# Side-chain swaps in an antibody Fv modelled against SepF

The target is the cell division protein SepF, from environmental samples, possibly a single domain of it.

Target sequence: MIVHRAVLDDITGIPDILDWLSDGDIVILEMSRLLTAETELKMAVDKIQSFVEADMAGEVIRLGQSRLLLLPSTFDISEGESFAY

Starting Fv, numbered sequentially along each chain: VH: EVQLVESGGDLVKPGGSLKLSCAASGFTDDWSWESWVRQTPDKRLEWVATILFYGISTYYPDTVKGRFTISRDNAKNTLYLQMSSLKSEDTAMYYCTRRPGAGPESVRATPYWGQGTSVTVSS VL: NIMMTQSPSSLAVSAGEKVTMNCKSSQSIYAKFRKKDVLAWYQQKPGQSPKLLIYWASTRASGVPDRFTGSGSGTDFTLTISSVQTEDLAVYYCHQNYYGAGLTFGGGTKLEIK

The predicted pose of the binder on its target:
């Protein structure tokens, strides 16, 4: 399990974030560059919510105005995975 | 002070169409998950459709996919369900629901339900 | 495709009696980072919409009386009403929201007061 720190410059960065989450990694995502691009921000938020919470049973947590904590699914890890704190 | 109010339920014939509305007021959260859930005459609760707050991603069970469309108008803070090709098994009380989205205080439960609007599909 | 199975389908008790009803999920609904099962209980009184009673399997929603207790873990969950009141006449539903898009409900338990 890896914790990624990433900056989202535009929606083309989303596939890499989703791949990390699919691998069971945690993502701390900075979206400050999108705050003035309202349409692109809405598309990014919708896509992230859809994948993380609907498709993989993960968590999307807001950390202030521009940052997200993205937690992967716990569905496939119930048998033997531990998280370091 | 929060409220969800459904409207648009009616008696329709098989094969007909109907559009339901759900007006929301008093909510201060964003990034919510909004759904239609129906209650059939035998009192079973059945999920019908879900839409994310920004209105791009939508989800349906196979029983209604292709026949029902969920949408929202954020300016009016209103959720819609467009139903077509209605069948007798679509007869139900239709509730709109809202779940708060992303945040440490969010819960994975559905605390907000409207009063429901009745749809009857009959010859 | 997480199925929710409730039992019994109905029961009748006298006011003041203890009631227990059960809910079983077809697979685990445990949220690892929340350290809680994503299981809710709803009460629907005659002529009303469903009302949230319990979430996270055991947390009472705001305004819910102490006589309502949620318990259980893994795939087996229980709602207990310690001293049934006449106003508790309702159908009770369990519900999982492990995947955020769909809402899967149990078939309900009808509680009648003699």
């Amino acid at each position: 399990m890896i914790v990624h720190r990433a900056v989202l410059d535009d929606i083309t960065g989303i596939p890499d974030i989703l791949d990390w989450l699919s691998d069971g990694d945690i993502v701390i995502l900075e979206m400050s560059r999108l705050l003035t691009a309202e349409t692109e921000l809405k598309m990014a938020v919708d896509k992230i919510q859809s994948f993380v919470e609907a498709d993989m049973a993960g968590e999307v947590i807001r950390l202030g105005q521009s940052r997200l904590l993205l937690l992967p699914s716990t569905f496939d890890i119930s048998e033997g995975e531990s998280f370091a704190y | 002070e929060v409220q969800l109010v459904e409207s648009g339920g009616d008696l329709v014939k098989p094969g007909g169409s109907l559009k339901l509305s759900c007006a929301a007021s008093g909510f201060t959260d964003d990034w919510s998950w909004e759904s239609w859930v129906r209650q059939t005459p035998d009192k079973r609760l059945e999920w019908v459709a879900t839409i994310l707050f920004y209105g791009i991603s939508t989800y349906y069970p196979d029983t209604v996919k292709g026949r029902f469309t969920i949408s929202r108008d954020n300016a009016k803070n209103t959720l819609y369900l467009q139903m077509s090709s209605l069948k007798s098994e679509d007869t139900a009380m239709y509730y709109c629901t809202r779940r708060p989205g992303a945040g440490p205080e969010s819960v994975r439960a559905t605390p907000y339900w409207g009063q429901g609007t009745s749809v009857t599909v009959s010859s | 495709n997480i199925m929710m199975t409730q039992s019994p389908s109905s029961l009748a008790v006298s006011a003041g009696e203890k009631v227990t009803m059960n809910c079983k999920s077809s697979q685990s609904i445990y949220a690892k980072f929340r350290k809680k099962d994503v299981l809710a209980w709803y009460q629907q009184k005659p002529g009303q919409s469903p009302k949230l009673l319990i979430y996270w399997a055991s947390t009472r929603a705001s305004g819910v009386p102490d006589r309502f207790t949620g318990s259980g873990s893994g795939t087996d969950f229980t709602l207990t009403i310690s001293s049934v009141q006449t106003e508790d006449l309702a159908v009770y539903y369990c519900h999982q929201n492990y995947y955020g898009a769909g809402l899967t409900f149990g078939g309900g338990t009808k509680l009648e007061i003699k």

All structures and outcomes here are computed predictions, untested by experiment.

(1) Heavy-chain Y54->P and R99->V, with light-chain Y98->N, give a large decrease in predicted binding from the starting design, which remains the current lead. Heavy-chain Y54 had rested on target K42 and V45, and light-chain Y98 had hydrogen-bonded to target T74 and touched F75; heavy-chain R99 had no stable partner. The variant cannot be placed reliably, and no single swap can be blamed.

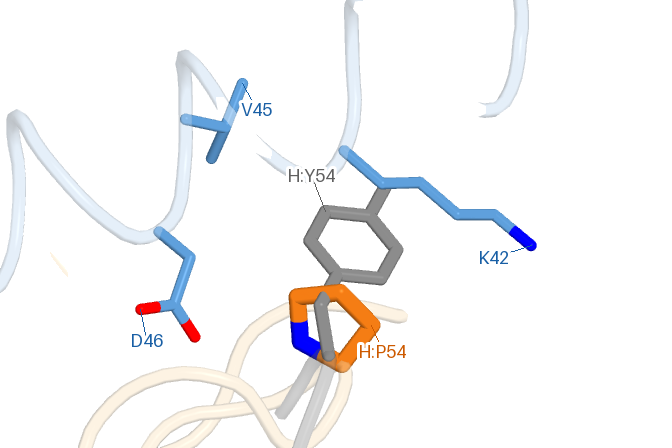
Heavy-chain Y54->P, laid onto the earlier pose near target K42, V45 and D46, with the old side chain gray, the new one orange and target residues blue. Each close-up shows one of several predicted models, with close polar atoms joined by dashes; only those that persist from model to model count as bonds in the text.

(2) Under heavy-chain I56->V and Y59->H, predicted affinity falls steeply, and the pair is dropped. In CDR-H2, I56 had covered target M43 and D46, while Y59 had hydrogen-bonded to target S50 and lain against A54. Both replacements are smaller and may cover this helix poorly, but the variant's placement is too uncertain to tell.

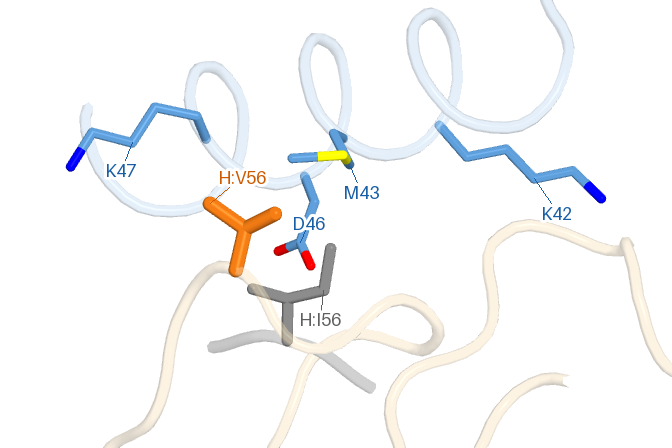
Heavy-chain I56->V near target K42, M43, D46 and K47.

(3) The heavy-chain W31->L variant is predicted to engage the target far more strongly and becomes the current lead. This CDR-H1 tryptophan had spanned target V45, Q49, R62 and L68. Leucine keeps the Q49 and R62 contacts, including the backbone hydrogen bond to Q49. Meanwhile, heavy-chain R99 gains a salt bridge to target E53, and heavy-chain A102 trades target V60 for I61 and a backbone hydrogen bond with R62. A less bulky hydrophobe may let the neighbouring loops settle better.

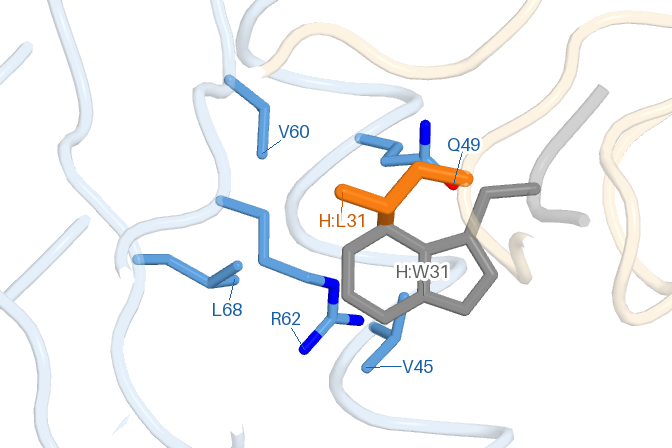
Heavy-chain W31->L among target V45, Q49, V60, R62 and L68.

(4) For heavy-chain D30->E and G103->S, with light-chain Y98->E, the predicted change in binding is a decrease, and none is kept. The longer heavy-chain E30 only grazes target R62, losing the salt bridge, and S103 is as peripheral as the glycine was. Light-chain E98 touches target F75 instead of bonding to T74. Heavy-chain A102 also loses its hold on target I61 and R62, so weaker anchoring around R62 is a plausible cause.

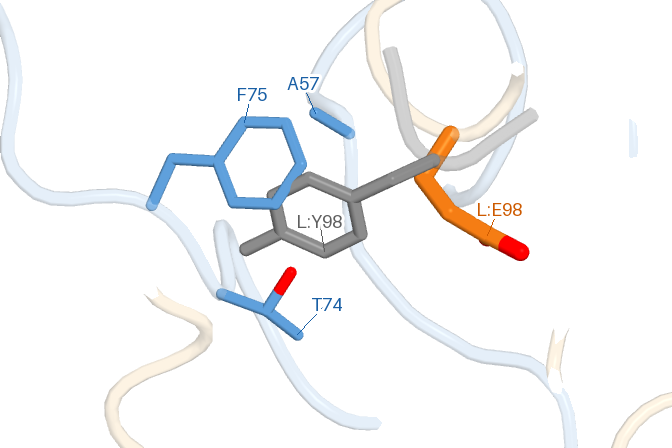
Light-chain Y98->E near target A57, T74 and F75.

(5) With heavy-chain D29->F, modelled affinity drops sharply, and the current lead stands. Neither side chain makes lasting contact with the target, so direct contacts do not explain the result. Heavy-chain A102 releases target I61 and R62, and heavy-chain R108 loses its salt bridge to target E59, suggesting an indirect effect on the loops.

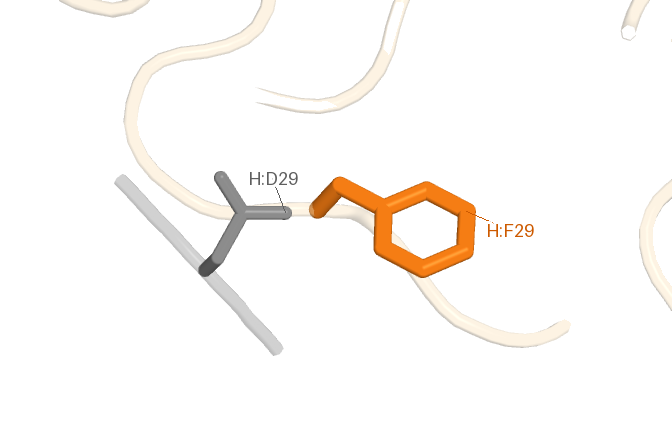
Heavy-chain D29->F, with no target residue close enough to be drawn.

(6) The variant carrying heavy-chain Y54->H and G55->N and light-chain Y98->W is predicted to bind far less strongly than the current lead and is discarded. It finds no dependable binding position. The swaps alter the heavy-chain ring lying on target K42 and V45, add a side chain beside target D46, and remove the light-chain hydroxyl that bonded to target T74. Their effects cannot be separated.

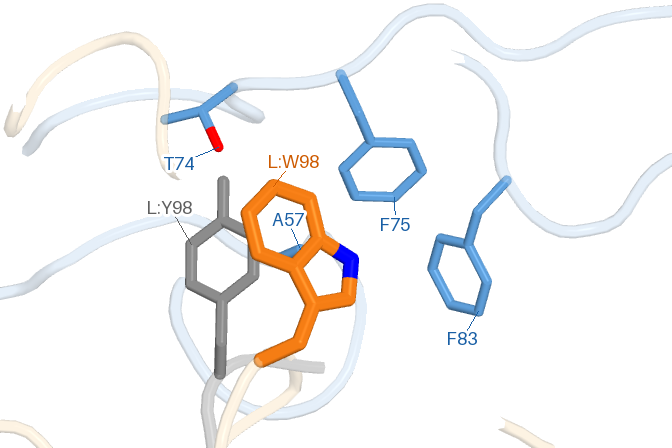
Light-chain Y98->W, laid onto the earlier pose near target A57, T74, F75 and F83.

(7) Heavy-chain Y59->T brings a large decrease in predicted binding and is not retained. Threonine has a hydroxyl too, but apparently lacks the reach to replace tyrosine against target S50 and A54. The Fv shifts, with heavy-chain W33 leaving target A54 and heavy-chain A102 leaving target I61.

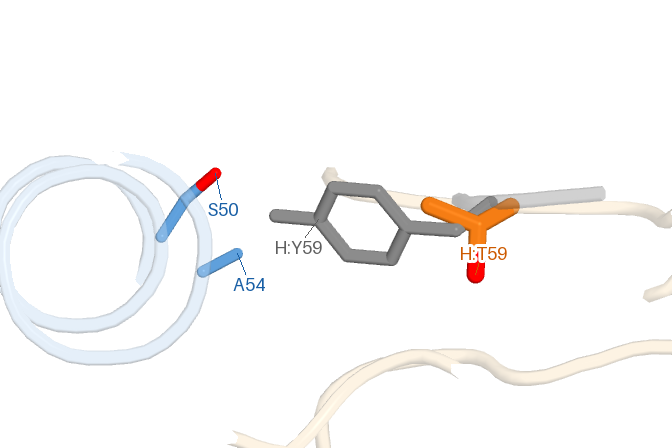
Heavy-chain Y59->T beside target S50 and A54.

(8) Under heavy-chain L31->A, predicted affinity moves far downward, so leucine stays. It had packed against target Q49 and R62, whereas the alanine variant has no well-defined placement. Although trimming tryptophan helped, a lone methyl group probably leaves this site underfilled.

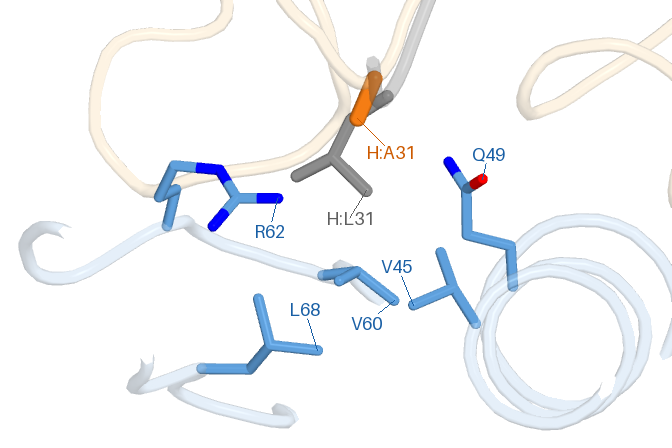
Heavy-chain L31->A, laid onto the earlier pose among target V45, Q49, V60, R62 and L68.

(9) The variant with heavy-chain S57->G and light-chain Y30->F is expected to engage the target much less strongly and is set aside. No reliable complex emerges. Heavy-chain S57 had bonded to target D46 through both backbone and hydroxyl, while light-chain Y30 only brushed target T74. Losing the serine is the likelier cause, though it is not tested alone.

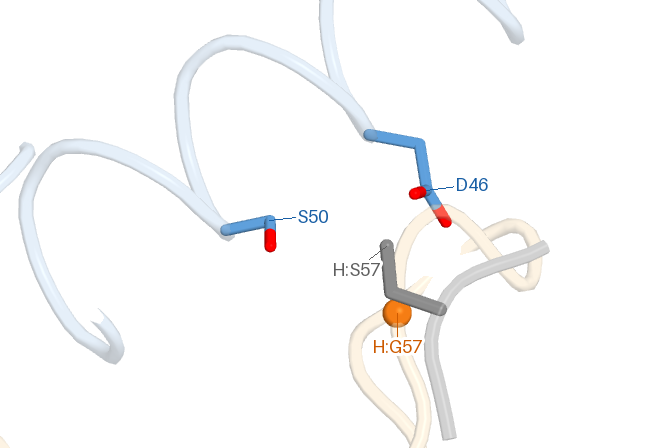
Heavy-chain S57->G, laid onto the earlier pose near target D46 and S50.

(10) Heavy-chain G103->V and P104->I, with light-chain Y99->R, yield an increase in predicted binding, and all three enter the current lead. In CDR-L3, arginine preserves the tyrosine's contacts with target A57, F75 and F83, and adds packing on A54 and a hydrogen bond to its backbone. This suits a long hydrogen-bond donor near the end of a helix, where carbonyls are often free. Light-chain R34 also gains packing on target E59. Heavy-chain V103 remains marginal and I104 has no stable contact, so the arginine is a plausible but unproven source of the gain.

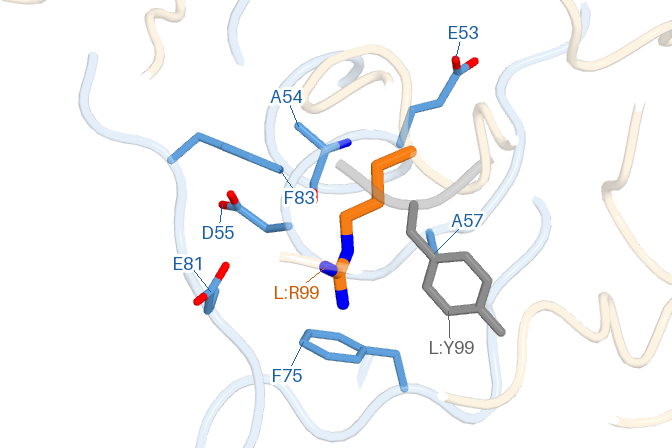
Light-chain Y99->R among target E53, A54, D55, A57, F75, E81 and F83.

(11) Under heavy-chain Y54->T and light-chain K32->N, predicted affinity moves upward, and both are carried forward. Threonine keeps the contact with target K42 and adds a hydrogen bond to D46, while heavy-chain F53 takes over target V45. Light-chain N32 rests on target T74 as the lysine did. Heavy-chain L31 now reaches target V60, although some helix contacts lapse, including the backbone bond from heavy-chain I56 to target D46. A short hydroxyl side chain may suit this carboxylate, but the swaps share the credit.

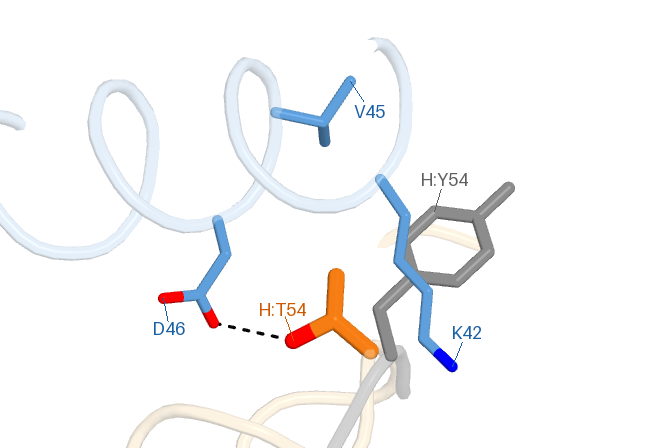
Heavy-chain Y54->T beside target K42, V45 and D46.

(12) The variant combining heavy-chain W33->Q with light-chain R34->K and Y98->I is predicted to bind far less strongly, leaving the current lead unchanged. Heavy-chain Q33 retains the hydrogen bond to target E53 but not the ring's packing on E53 and A54. Light-chain K34 loses the salt bridge to target E59 despite keeping its charge, while I98 still touches target A57. The Fv shifts, and heavy-chain L31 loses its packing. Shape and reach seem to matter alongside polarity.

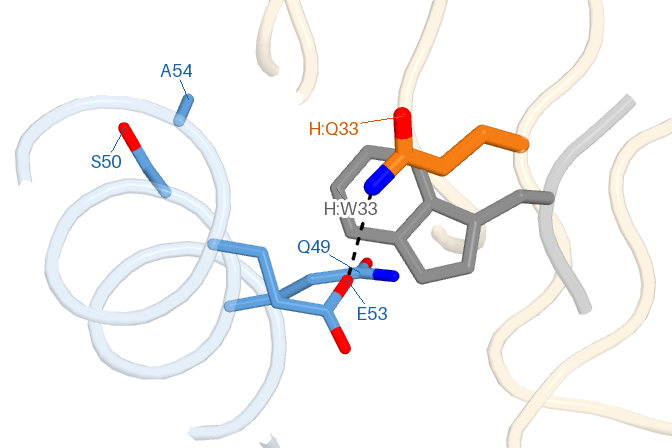
Heavy-chain W33->Q near target Q49, S50, E53 and A54.

(13) For heavy-chain D30->Q and L31->F, the predicted change in binding is essentially none, and neither is adopted. Q30 replaces the salt bridge to target R62 with a hydrogen bond. F31 reaches target V45 and L68 and keeps Q49 and V60, but gives up R62. Light-chain F33 also leaves target M1, I26 and P72, so gains and losses may cancel.

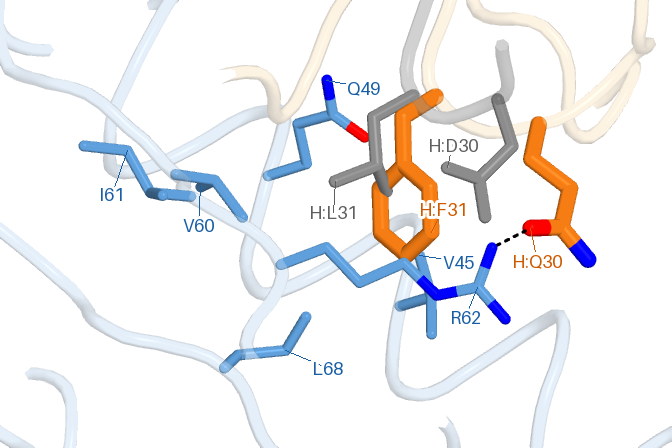
Heavy-chain L31->F and D30->Q near target V45, Q49, V60, I61, R62 and L68.

(14) With heavy-chain T54->D and R99->W, computed affinity falls steeply, and both are rejected. The variant has no trustworthy placement. Aspartate would set a negative charge beside target D46, where threonine had made a hydrogen bond, and tryptophan adds bulk where arginine lightly touched target E53. Either could be responsible.

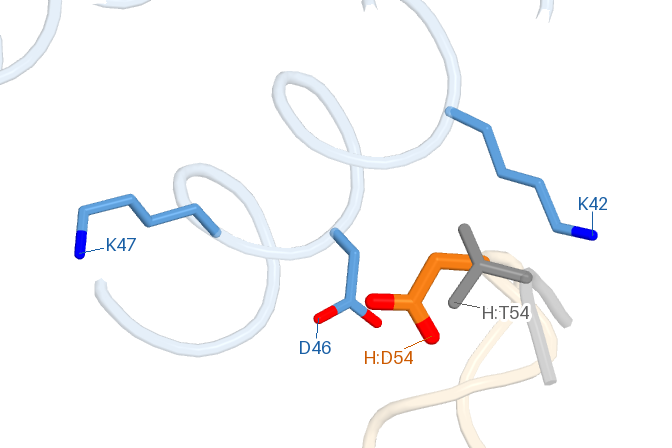
Heavy-chain T54->D, laid onto the earlier pose near target K42, D46 and K47.

(15) The heavy-chain I56->L variant is predicted to engage the target about as strongly as the current lead, which keeps isoleucine. Both isomers cover target K42, M43 and D46, suggesting that this patch accepts either branching pattern in a hydrophobe of this size.

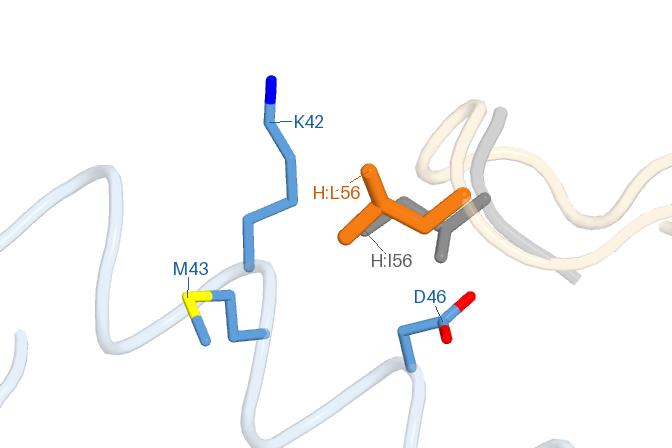
Heavy-chain I56->L beside target K42, M43 and D46.

(16) Heavy-chain L52->S and light-chain Q27->K give a decrease in predicted binding and are not kept. Serine hydrogen-bonds to target D46 but forfeits leucine's packing on D46 and Q49, and heavy-chain S57 loses its backbone bond to target D46 while gaining a hydrogen bond to S50. Light-chain position 27 has no lasting target contact in either form. The new polar contacts probably fail to repay the lost packing.

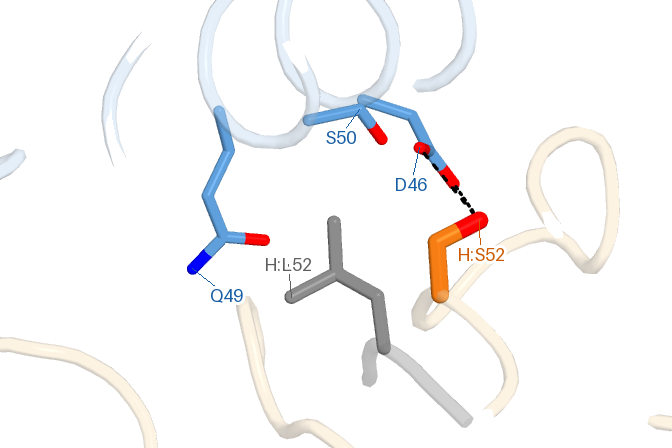
Heavy-chain L52->S near target D46, Q49 and S50.

(17) Under heavy-chain S106->V, predicted affinity hardly moves, and serine is retained. Both side chains merely skim target E59, which may explain why polarity matters little at this CDR-H3 position.

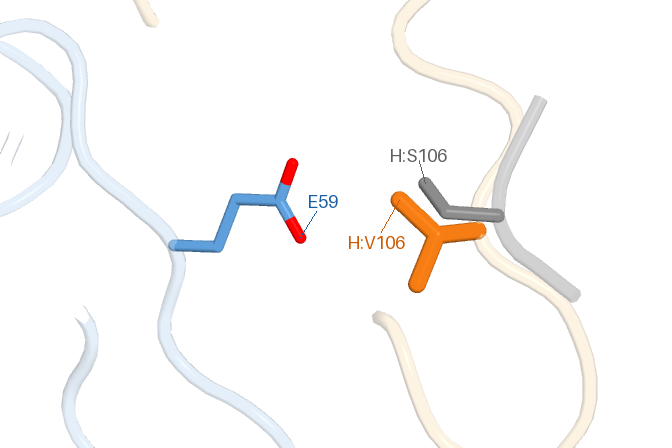
Heavy-chain S106->V near target E59.

(18) The heavy-chain A102->N variant is predicted to bind about as strongly as the current lead and is not adopted. Alanine by now only grazes the target strand from E59 to R62. Asparagine adds a hydrogen bond to target E53 and packing on E59, but the cost of taking these polar groups out of water may offset the gain.

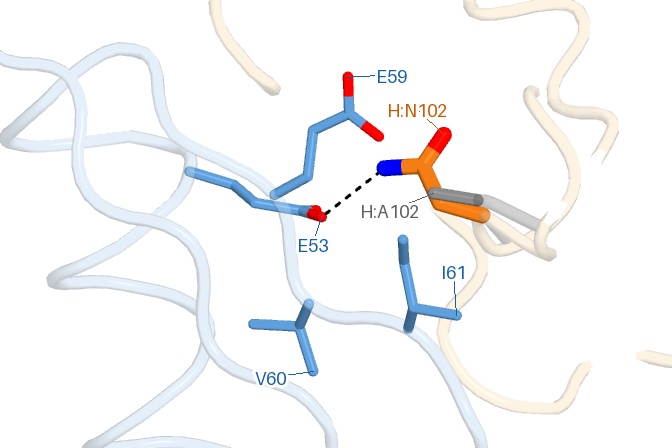
Heavy-chain A102->N near target E53, E59, V60 and I61.

The best design overall is variant 11, which carries heavy-chain W31->L, Y54->T, G103->V and P104->I and light-chain K32->N and Y99->R. Its interface is modelled with confidence, and its predicted binding is far stronger than that of the starting design.

Final sequence: VH: EVQLVESGGDLVKPGGSLKLSCAASGFTDDLSWESWVRQTPDKRLEWVATILFTGISTYYPDTVKGRFTISRDNAKNTLYLQMSSLKSEDTAMYYCTRRPGAVIESVRATPYWGQGTSVTVSS VL: NIMMTQSPSSLAVSAGEKVTMNCKSSQSIYANFRKKDVLAWYQQKPGQSPKLLIYWASTRASGVPDRFTGSGSGTDFTLTISSVQTEDLAVYYCHQNYRGAGLTFGGGTKLEIK

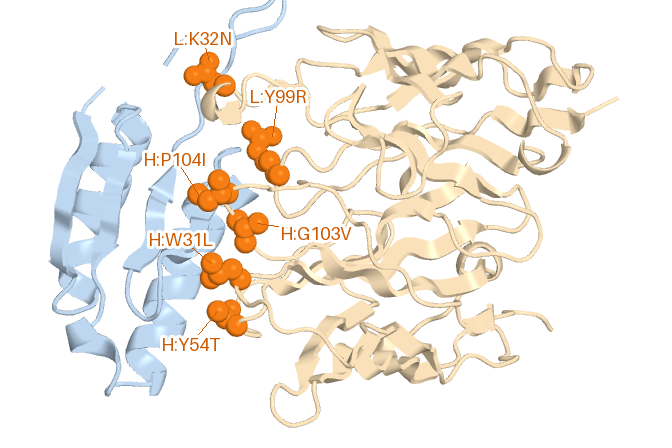
The whole final complex, with the target pale blue, the binder pale orange and side chains that differ from the start as orange spheres.

The predictions favor a binder that covers the target helix from K42 to A54 and holds the neighbouring strand. Heavy-chain position 31 does best with a medium-sized hydrophobe against target Q49, V60 and R62: leucine far outperforms tryptophan and alanine, and phenylalanine is tolerated alongside heavy-chain Q30. Around target D46, the favored arrangement combines hydroxyls at heavy-chain 54 and 57 with aliphatic packing at 52 and 56. Large aromatics at heavy-chain 33 and 59 cover target E53 and A54.

The favored charges are heavy-chain D30 facing target R62, and heavy-chain R108 and light-chain R34 facing target E59, with light-chain R99 bonding to the backbone of target A54. Heavy-chain 102 and 106 tolerate the swaps tried but gain nothing from them. The predictions argue against alanine at heavy-chain 31, threonine at 59 and phenylalanine at 29, even though that last position lies off the interface. Less certainly, because the swaps came in groups, they also disfavor a carboxylate beside target D46 and the exchange of close packing for a small polar side chain.